Side-chain preferences of a nanobody directed at a Clostridium DUF6483 protein

The target was a DUF6483 family protein from Clostridium, with the sequence: MDIEKIIKDIGKVGAKVLLNKNEKKRESVEFGQVNSIEILKGVLKRLVEEKNYSKAEDILFNELENKTSEELYNIAVEFYNLLLEKSDDDLKGGNFSKEEAQQGLEDIKRFKK

Its site was a largely helical, acidic surface, approached by a nanobody that began as: QVQLQESGGGLVQAGGSLRLSCAASGRTLRRYGMGWFRQAPGKEREFVAAVSRNGGNTYYADSVKGRFTISRDNAKNTVFLQMNSLKPEDTAVYYCAGAILGNGPLEEEEVAYWGKGTQVTVSS

Computed backbone of the complex, before any changes:
């Protein structure tokens, strides 16, 4: 996973998410010394907490498009399982659905291995 | 299951315009790079145009650049191909295509979902 690519992918929306509520005025995140997988997990977790499910999915698929790995595949599976554990109302609140999560879980099977 | 349905094909005179639509059932196209391919009689199916998942990037075959415009409306779960200045060599069956990895011009091997095709015929 390429740190520069993650920074580019995050730069629009992800950087705002990483600056989170405890550090409201942070202008940047130091990516050079942070594990790319840990950055991705953090971004996805925060977007899910904010009910921004579609953006989380977009970021995840941007990473899958660059290079797949077993770690990235497992993150994708965990992401969709997390969404499937939420109530229908929670998902609707973020303009998402269980059907979409199930479809996503099926789609990522092609990245296994 | 994502099911793709094309519409808008037909017969048109050279120089005319058509707008193809591709609608999906199964809720969402937003995860897919979307595109159009076409197949003229006796030829291999060829790439025409593609649009990225979020609509930010578009790609065109050289033969259609400047004449065709691809777009998408994720809220309506629909992809469009506006075809202007049509030529007889544009005559083909046009197929809507969805790819799980769609960040550039599409290759047939990347396509996960195909539509049934719609005939476009351009008369001289």
């Amino acid at each position: 996973m390429d740190i520069e690519k993650i920074i580019k992918d995050i730069g629009k929306v992800g950087a705002k998410v990483l600056l989170n509520k405890n550090e409201k005025k942070r202008e940047s995140v130091e990516f050079g010394q942070v594990n790319s997988i840990e950055i991705l997990k953090g971004v996805l977790k925060r977007l899910v907490e904010e009910k921004n499910y579609s953006k989380a999915e977009d970021i995840l698929f941007n990473e899958l498009e660059n290079k797949t790995s077993e770690e990235l595949y497992n993150i994708a599976v965990e992401f969709y399982n997390l969404l499937l554990e939420k109530s229908d109302d929670d998902l609707k609140g973020g303009n998402f659905s269980k059907e979409e999560a199930q479809q996503g879980l099926e789609d990522i099977k092609r990245f296994k291995k | 299951q994502v099911q793709l349905q094309e519409s808008g094909g037909g017969l048109v005179q050279a120089g005319g315009s058509l707008r193809l639509s591709c609608a999906a059932s199964g809720r969402t196209l937003r995860r897919y790079g979307m595109g159009w391919f076409r197949q003229a009689p006796g030829k291999e199916r060829e790439f025409v145009a593609a649009v990225s998942r979020n609509g930010g990037n578009t790609y065109y075959a050289d033969s259609v650049k400047g004449r065709f415009t691809i777009s998408r409306d994720n809220a309506k779960n629909t992809v469009f191909l506006q075809m202007n200045s049509l030529k007889p060599e544009d005559t083909a069956v046009y197929y809507c295509a969805g790819a799980i990895l769609g960040n550039g011009p599409l290759e047939e091997e990347e396509v996960a979902y195909w539509g049934k095709g719609t005939q476009v015929t351009v008369s001289s």

Residues are numbered sequentially along each chain, without an antibody numbering scheme. The site included the target's acidic E57, D58, E65, E100 and D107, its aromatic F61 and F111, and its basic R110. All structures and binding effects described here were computed, and none was measured. Each trial edited the best design so far, called the parent sequence, and edits were carried forward only where stated.

Trial 1. The edit R53N replaced a CDR2 arginine that lay against the target's F61, hydrogen-bonded to N62 and formed a salt bridge with E65. Following this edit, the target was predicted to be bound worse than by the parent sequence. The variant could not be placed reliably, but asparagine, short and neutral, would have lost the charge pairing with E65.

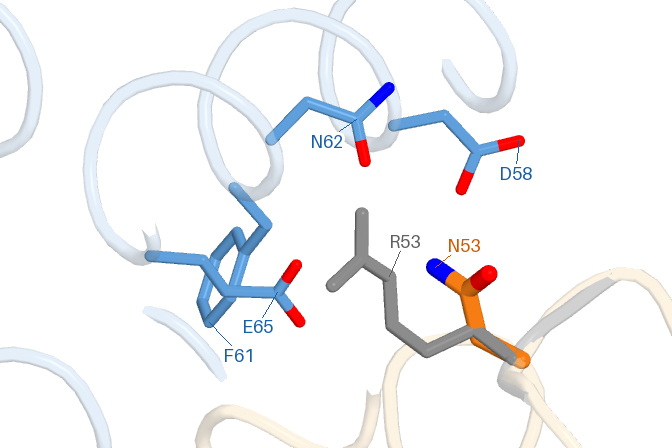
R53N laid onto the parent's pose, with the old side chain gray, the new one orange and target D58, F61, N62 and E65 blue. Only one of the repeated predictions is pictured each time, with dashes for its possible hydrogen bonds; the description keeps to bonds found in a majority of the models.

Trial 2. R31N+E110I changed a CDR1 arginine and a CDR3 glutamate. R31 had rested on target E57 and F61, paired with E57 and D107 and hydrogen-bonded to the E100 backbone, while binder E110 had no stable contact. The variant was modelled as the weaker binder. Its pose was uncertain; losing the charge between the target's acids was a plausible cause, though neither edit was isolated.

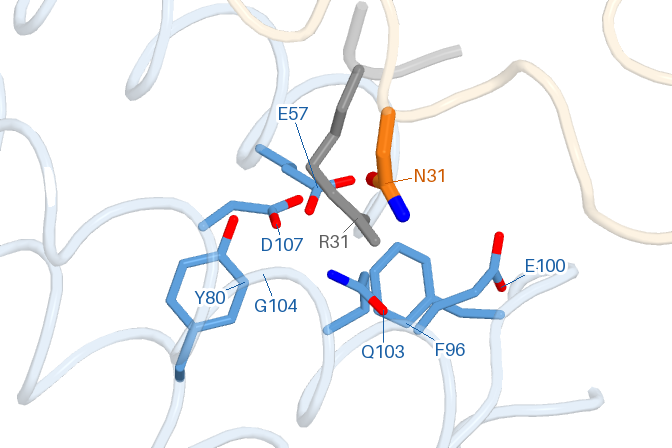
R31N among target residues including E57, E100 and D107.

Trial 3. G26I+G102A replaced a CDR1 glycine with no lasting contact and a CDR3 glycine that grazed target E65. With both in place, predicted binding rose, and the variant became the parent sequence. Neither new side chain held a contact, but binder V2 and Y113 engaged target Q103, and binder R30 paired with D58. Removing flexible glycines may have steadied the loops.

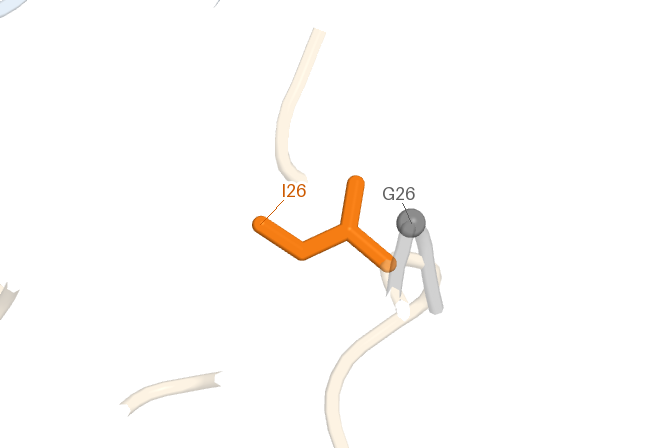
G26I, with the old binder laid onto the new pose and no target residue near enough to draw.

Trial 4. Y32I removed a CDR1 tyrosine that lay against target D107 and hydrogen-bonded to it. The computed outlook for binding was negative. No dependable pose emerged, but isoleucine lacks both the flat ring and the hydroxyl, which probably suited D107.

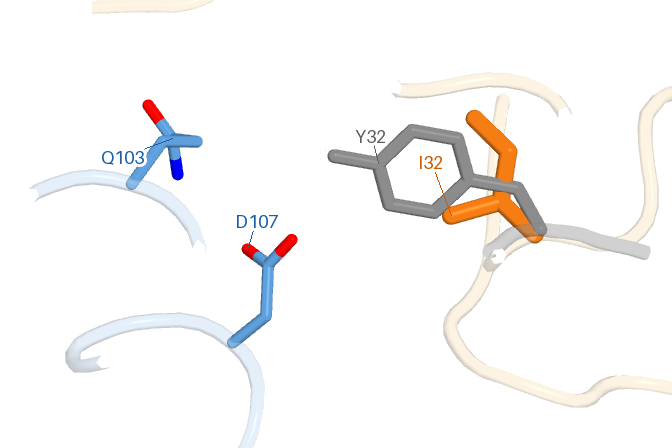
Y32I beside target Q103 and D107.

Trial 5. Y32K+L101G changed the same tyrosine and a CDR3 leucine nestled against target L64, E65 and F111. Following these edits, the target was expected to be bound far worse. The contacts could not be resolved. Any attraction between lysine and D107 apparently failed to offset the loss of the ring and the leucine.

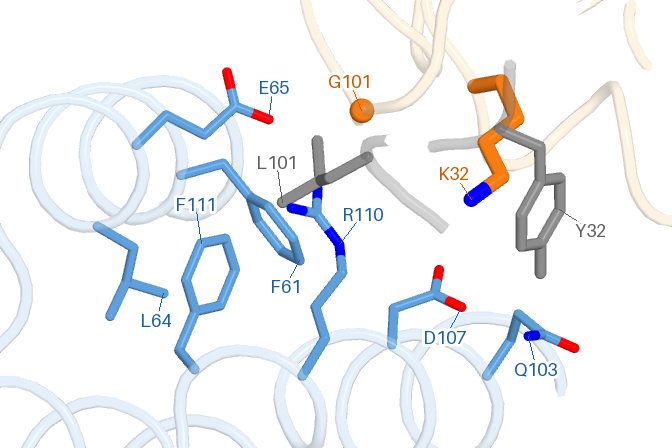
Y32K+L101G with target residues including L64, E65, D107 and F111.

Trial 6. R27H+R31Q removed R31, the partner of target E57 and D107, and CDR1's R27, which hydrogen-bonded to target N95 and formed a salt bridge with E100. The variant was predicted to be much the weaker binder. Its placement was unclear, but stripping positive charge from a loop facing acids was the likely cost.

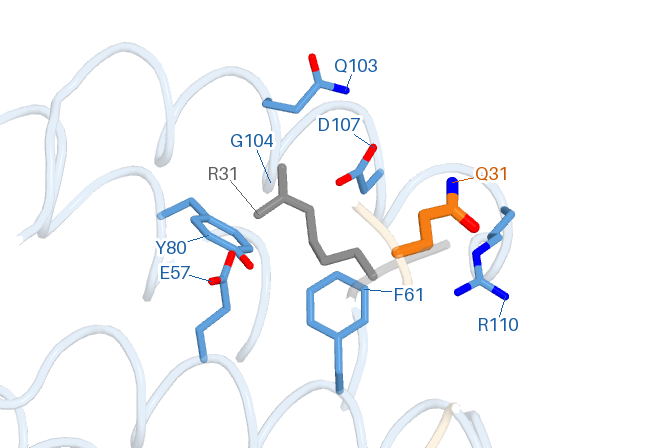
R31Q near target E57, F61 and D107.

Trial 7. L101M+Y113R altered the leucine beside target L64, E65 and F111 and a CDR3 tyrosine hydrogen-bonded to target Q103 and D107. With these in place, modelled binding fell. M101 kept the leucine's contacts and added F61, while R113 formed a salt bridge with D107. However, the bond to Q103 vanished and binder Y32 no longer lay against D107, so the new charge pair may have disturbed a better arrangement.

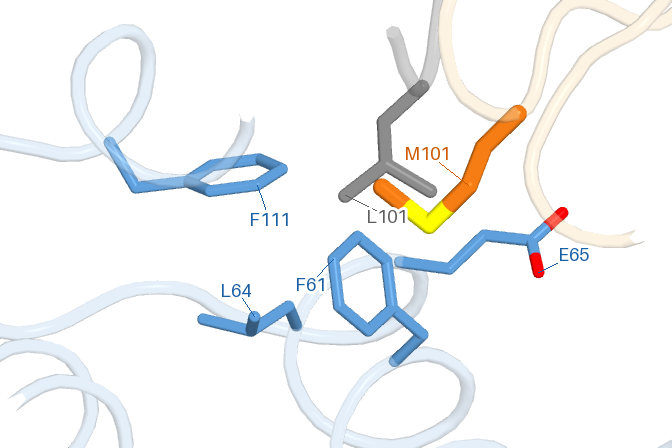
L101M beside target F61, L64, E65 and F111.

Trial 8. R27F+R31H put rings in place of the arginines paired with target E100, E57 and D107. The predicted effect on binding was unfavorable. No trustworthy pose was found; presumably neither phenylalanine nor a mostly uncharged histidine could replace the salt bridges.

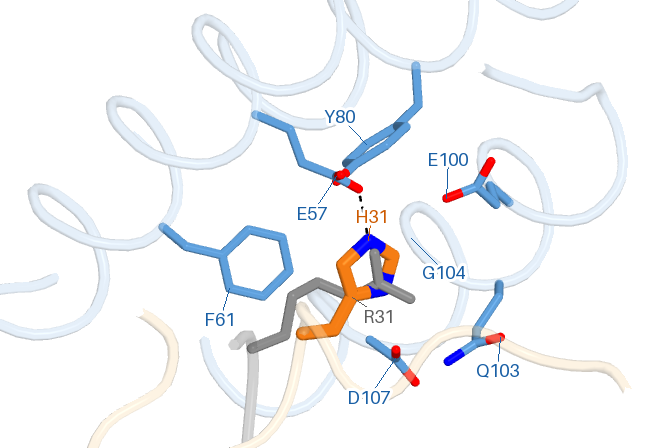
R31H near target E57, F61, E100 and D107.

Trial 9. R31L+L101N exchanged the arginine between target E57 and D107 and the leucine against L64, E65 and F111. Following these edits, the target was predicted to be bound far worse. The geometry remained undetermined, but both edits plausibly mismatched their surroundings, placing hydrocarbon among acids and an amide beside nonpolar residues.

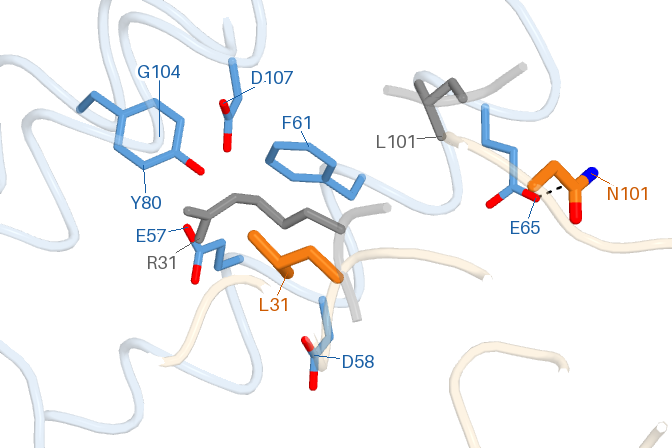
R31L+L101N with target residues including E57, F61, E65 and D107.

Trial 10. I100Y enlarged a CDR3 residue that sat against target D107, R110 and F111. The variant was computed to be the weaker binder. Y100 retained only R110, and binder L101 lost F111, although R30 and R31 gained contacts. The ring was probably too bulky for the space isoleucine had filled.

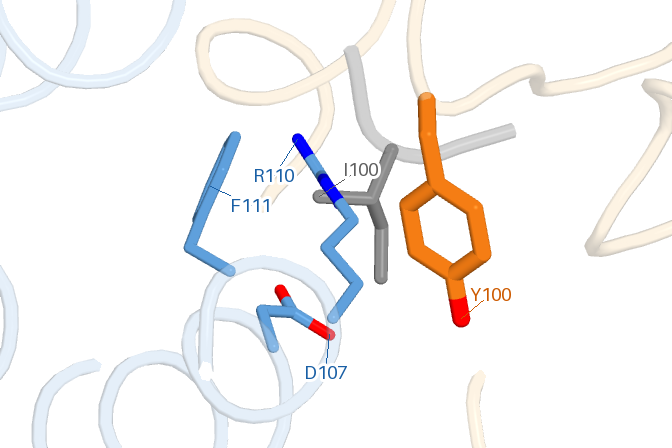
I100Y beside target D107, R110 and F111.

Trial 11. R27G+L101Y removed the arginine that engaged target N95 and E100 and enlarged the leucine at L64, E65 and F111. With both in place, predicted binding fell. G27 made no persistent contact, and Y101 leaned on E65 and bonded to its backbone but left L64 and F111. Either loss could have been responsible.

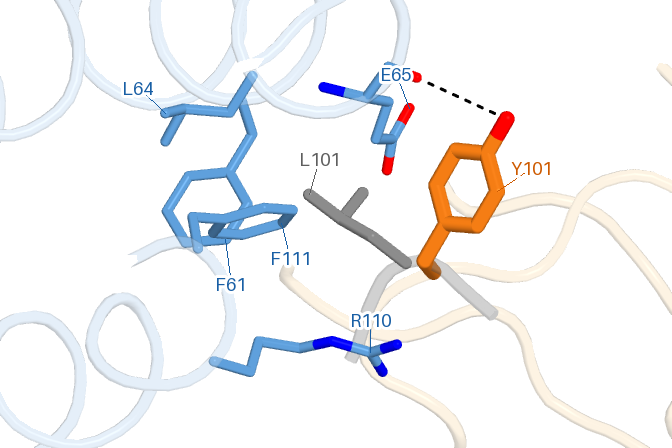
L101Y near target L64, E65 and F111.

Trial 12. R27N+I100A shortened that arginine and the isoleucine against target D107, R110 and F111. The computed outlook was roughly neutral. N27 hydrogen-bonded to target E100, A100 touched R110 and bonded to it through the backbone, and binder R30 traded D58 for E57 and E100. These gains may have compensated for losses that included contact with F111.

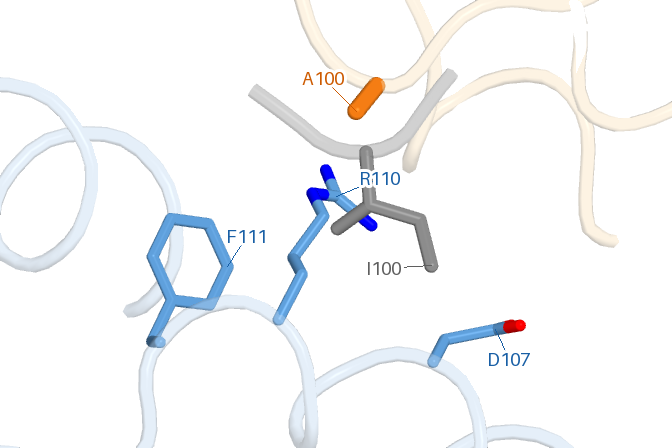
I100A beside target D107, R110 and F111.

Trial 13. A112G trimmed a CDR3 alanine that only brushed target R110. Following this edit, the target was expected to be bound about as well as by the parent sequence. G112 had no stable contact, and binder I100 shifted from target F111 to F61. The methyl group appeared to contribute little.

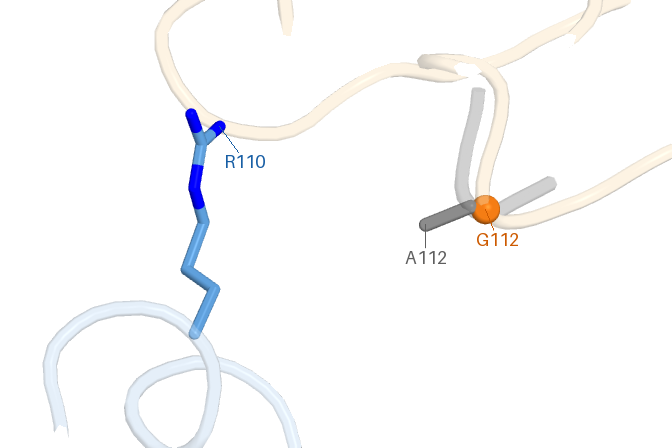
A112G near target R110.

Trial 14. R31Q alone replaced the arginine that lay on target F61 and bridged E57 and D107. The variant was modelled as the weaker binder. Although it had no reliable pose, this isolated edit suggested that a neutral amide could not substitute for arginine's charge and reach. The larger drop in trial 6 implied an added cost from R27H there.

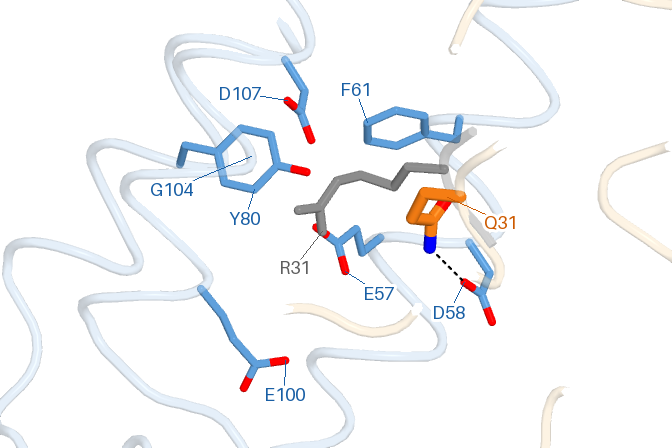
R31Q among target residues including E57, D58, F61 and D107.

Trial 15. R31V+I100N changed the same arginine and the isoleucine adjoining target D107, R110 and F111. With these in place, predicted binding fell sharply. The complex could not be modelled with confidence. Loss of the salt bridges was probably compounded by a polar residue at a packing position.

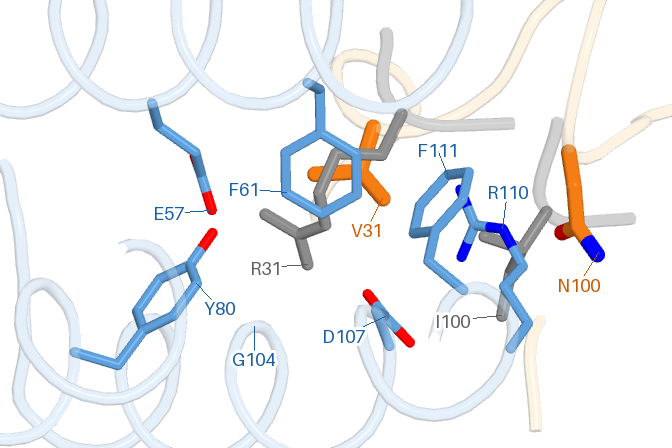
R31V+I100N with target residues including E57, D107, R110 and F111.

Trial 16. Y32Q substituted an amide for the tyrosine bonded to target D107. The expected effect on binding was negative. The pose was again uncertain. Since glutamine can donate hydrogen bonds yet lost ground as isoleucine had, the ring's shape and its positioning of the hydroxyl probably mattered.

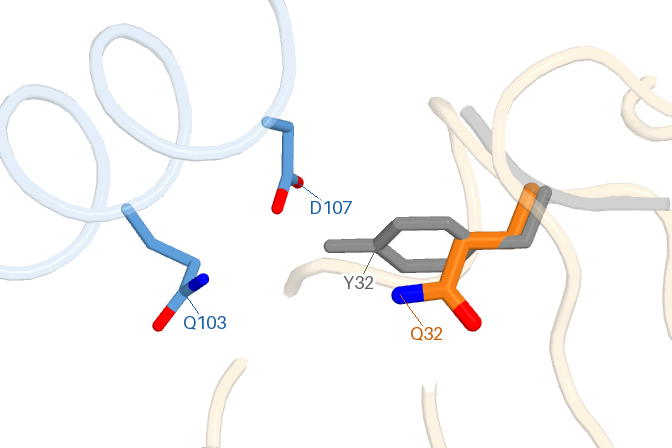
Y32Q beside target Q103 and D107.

Trial 17. A112R lengthened the alanine at the edge of target R110. Following this edit, the target was predicted to be bound about equally well. R112 formed a salt bridge with target E106, and binder R30 added E57 and E100. These contacts did not explain the flat result, though repulsion from R110 may have offset them.

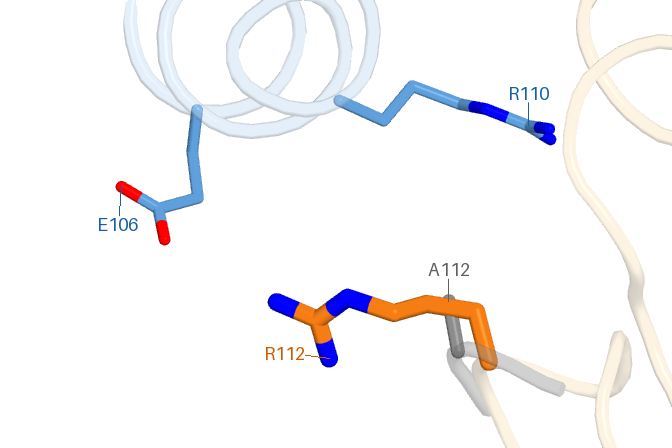
A112R with target E106 and R110.

Trial 18. L101P replaced the leucine resting on target L64, E65 and F111. The variant was predicted to be the stronger binder and became the parent sequence. P101 touched only F111, while binder R30 gained salt bridges with E57 and E100. The same bridges had brought no net benefit in trial 17, so proline's stiffening of CDR3 was perhaps the better explanation.

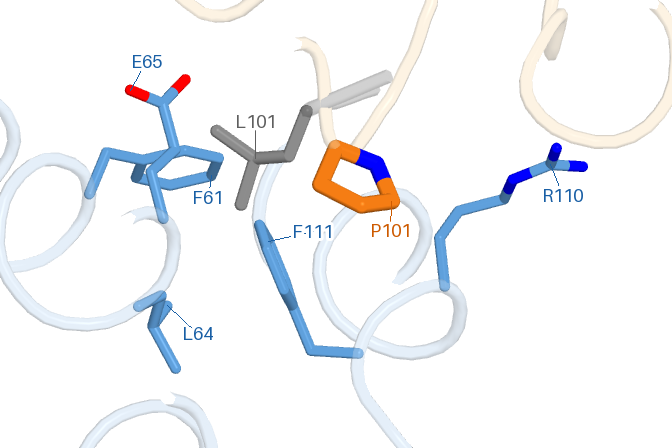
L101P near target F61, L64, E65 and F111.

Trial 19. I26L+R30K changed a CDR1 isoleucine that skimmed target E99 and an arginine that hydrogen-bonded to S54 and paired with E57, D58 and E100. With both in place, predicted binding rose greatly, and the edits were kept. L26 settled against target E99, E100 and Q103. K30 lay against S54, bonded to its backbone and retained E57 and D58, while binder R27 engaged N95 and E100 more fully. A closer fit of CDR1 was the likely reason, but neither edit could be credited alone.

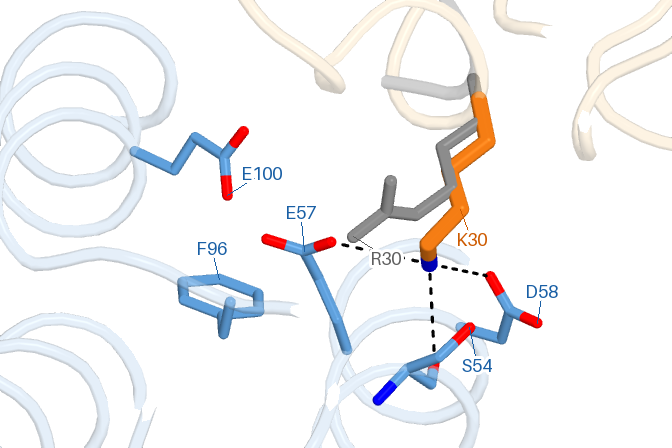
R30K near target S54, E57, D58 and E100.

The best design carried G26L+R30K+L101P+G102A and was predicted to bind far better than the start, with a confidently modelled interface. Its sequence was: QVQLQESGGGLVQAGGSLRLSCAASLRTLKRYGMGWFRQAPGKEREFVAAVSRNGGNTYYADSVKGRFTISRDNAKNTVFLQMNSLKPEDTAVYYCAGAIPANGPLEEEEVAYWGKGTQVTVSS

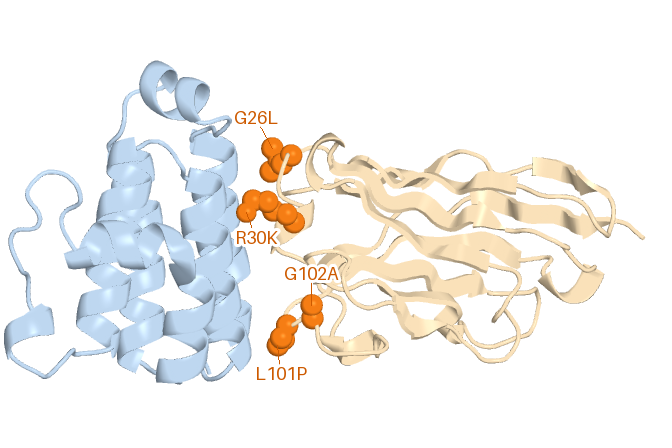
The final complex, with the target pale blue, the binder pale orange and side chains differing from the start as orange spheres.

Overall, the predictions favored a binder that met this acidic surface with well-placed positive charges. Single edits supported R31 between target E57 and D107, R53 at target E65, and Y32, with its ring and hydroxyl, at target D107. Lysine at binder position 30, facing E57 and D58, was favored together with leucine at 26, which covered E99, E100 and Q103. Binder R27 at target E100 and Y113 at Q103 and D107 also carried contacts, though neither was tested alone.

Near target R110 and F111, the predictions favored compact nonpolar residues in CDR3: proline at 101 and isoleucine at 100, where alanine was tolerated alongside R27N. Position 112 was indifferent to the edits tried. They argued against neutralizing R31 or R53, replacing the Y32 ring with an aliphatic or amide side chain, putting a bulky ring at 100, and assuming that an extra salt bridge would by itself improve a design.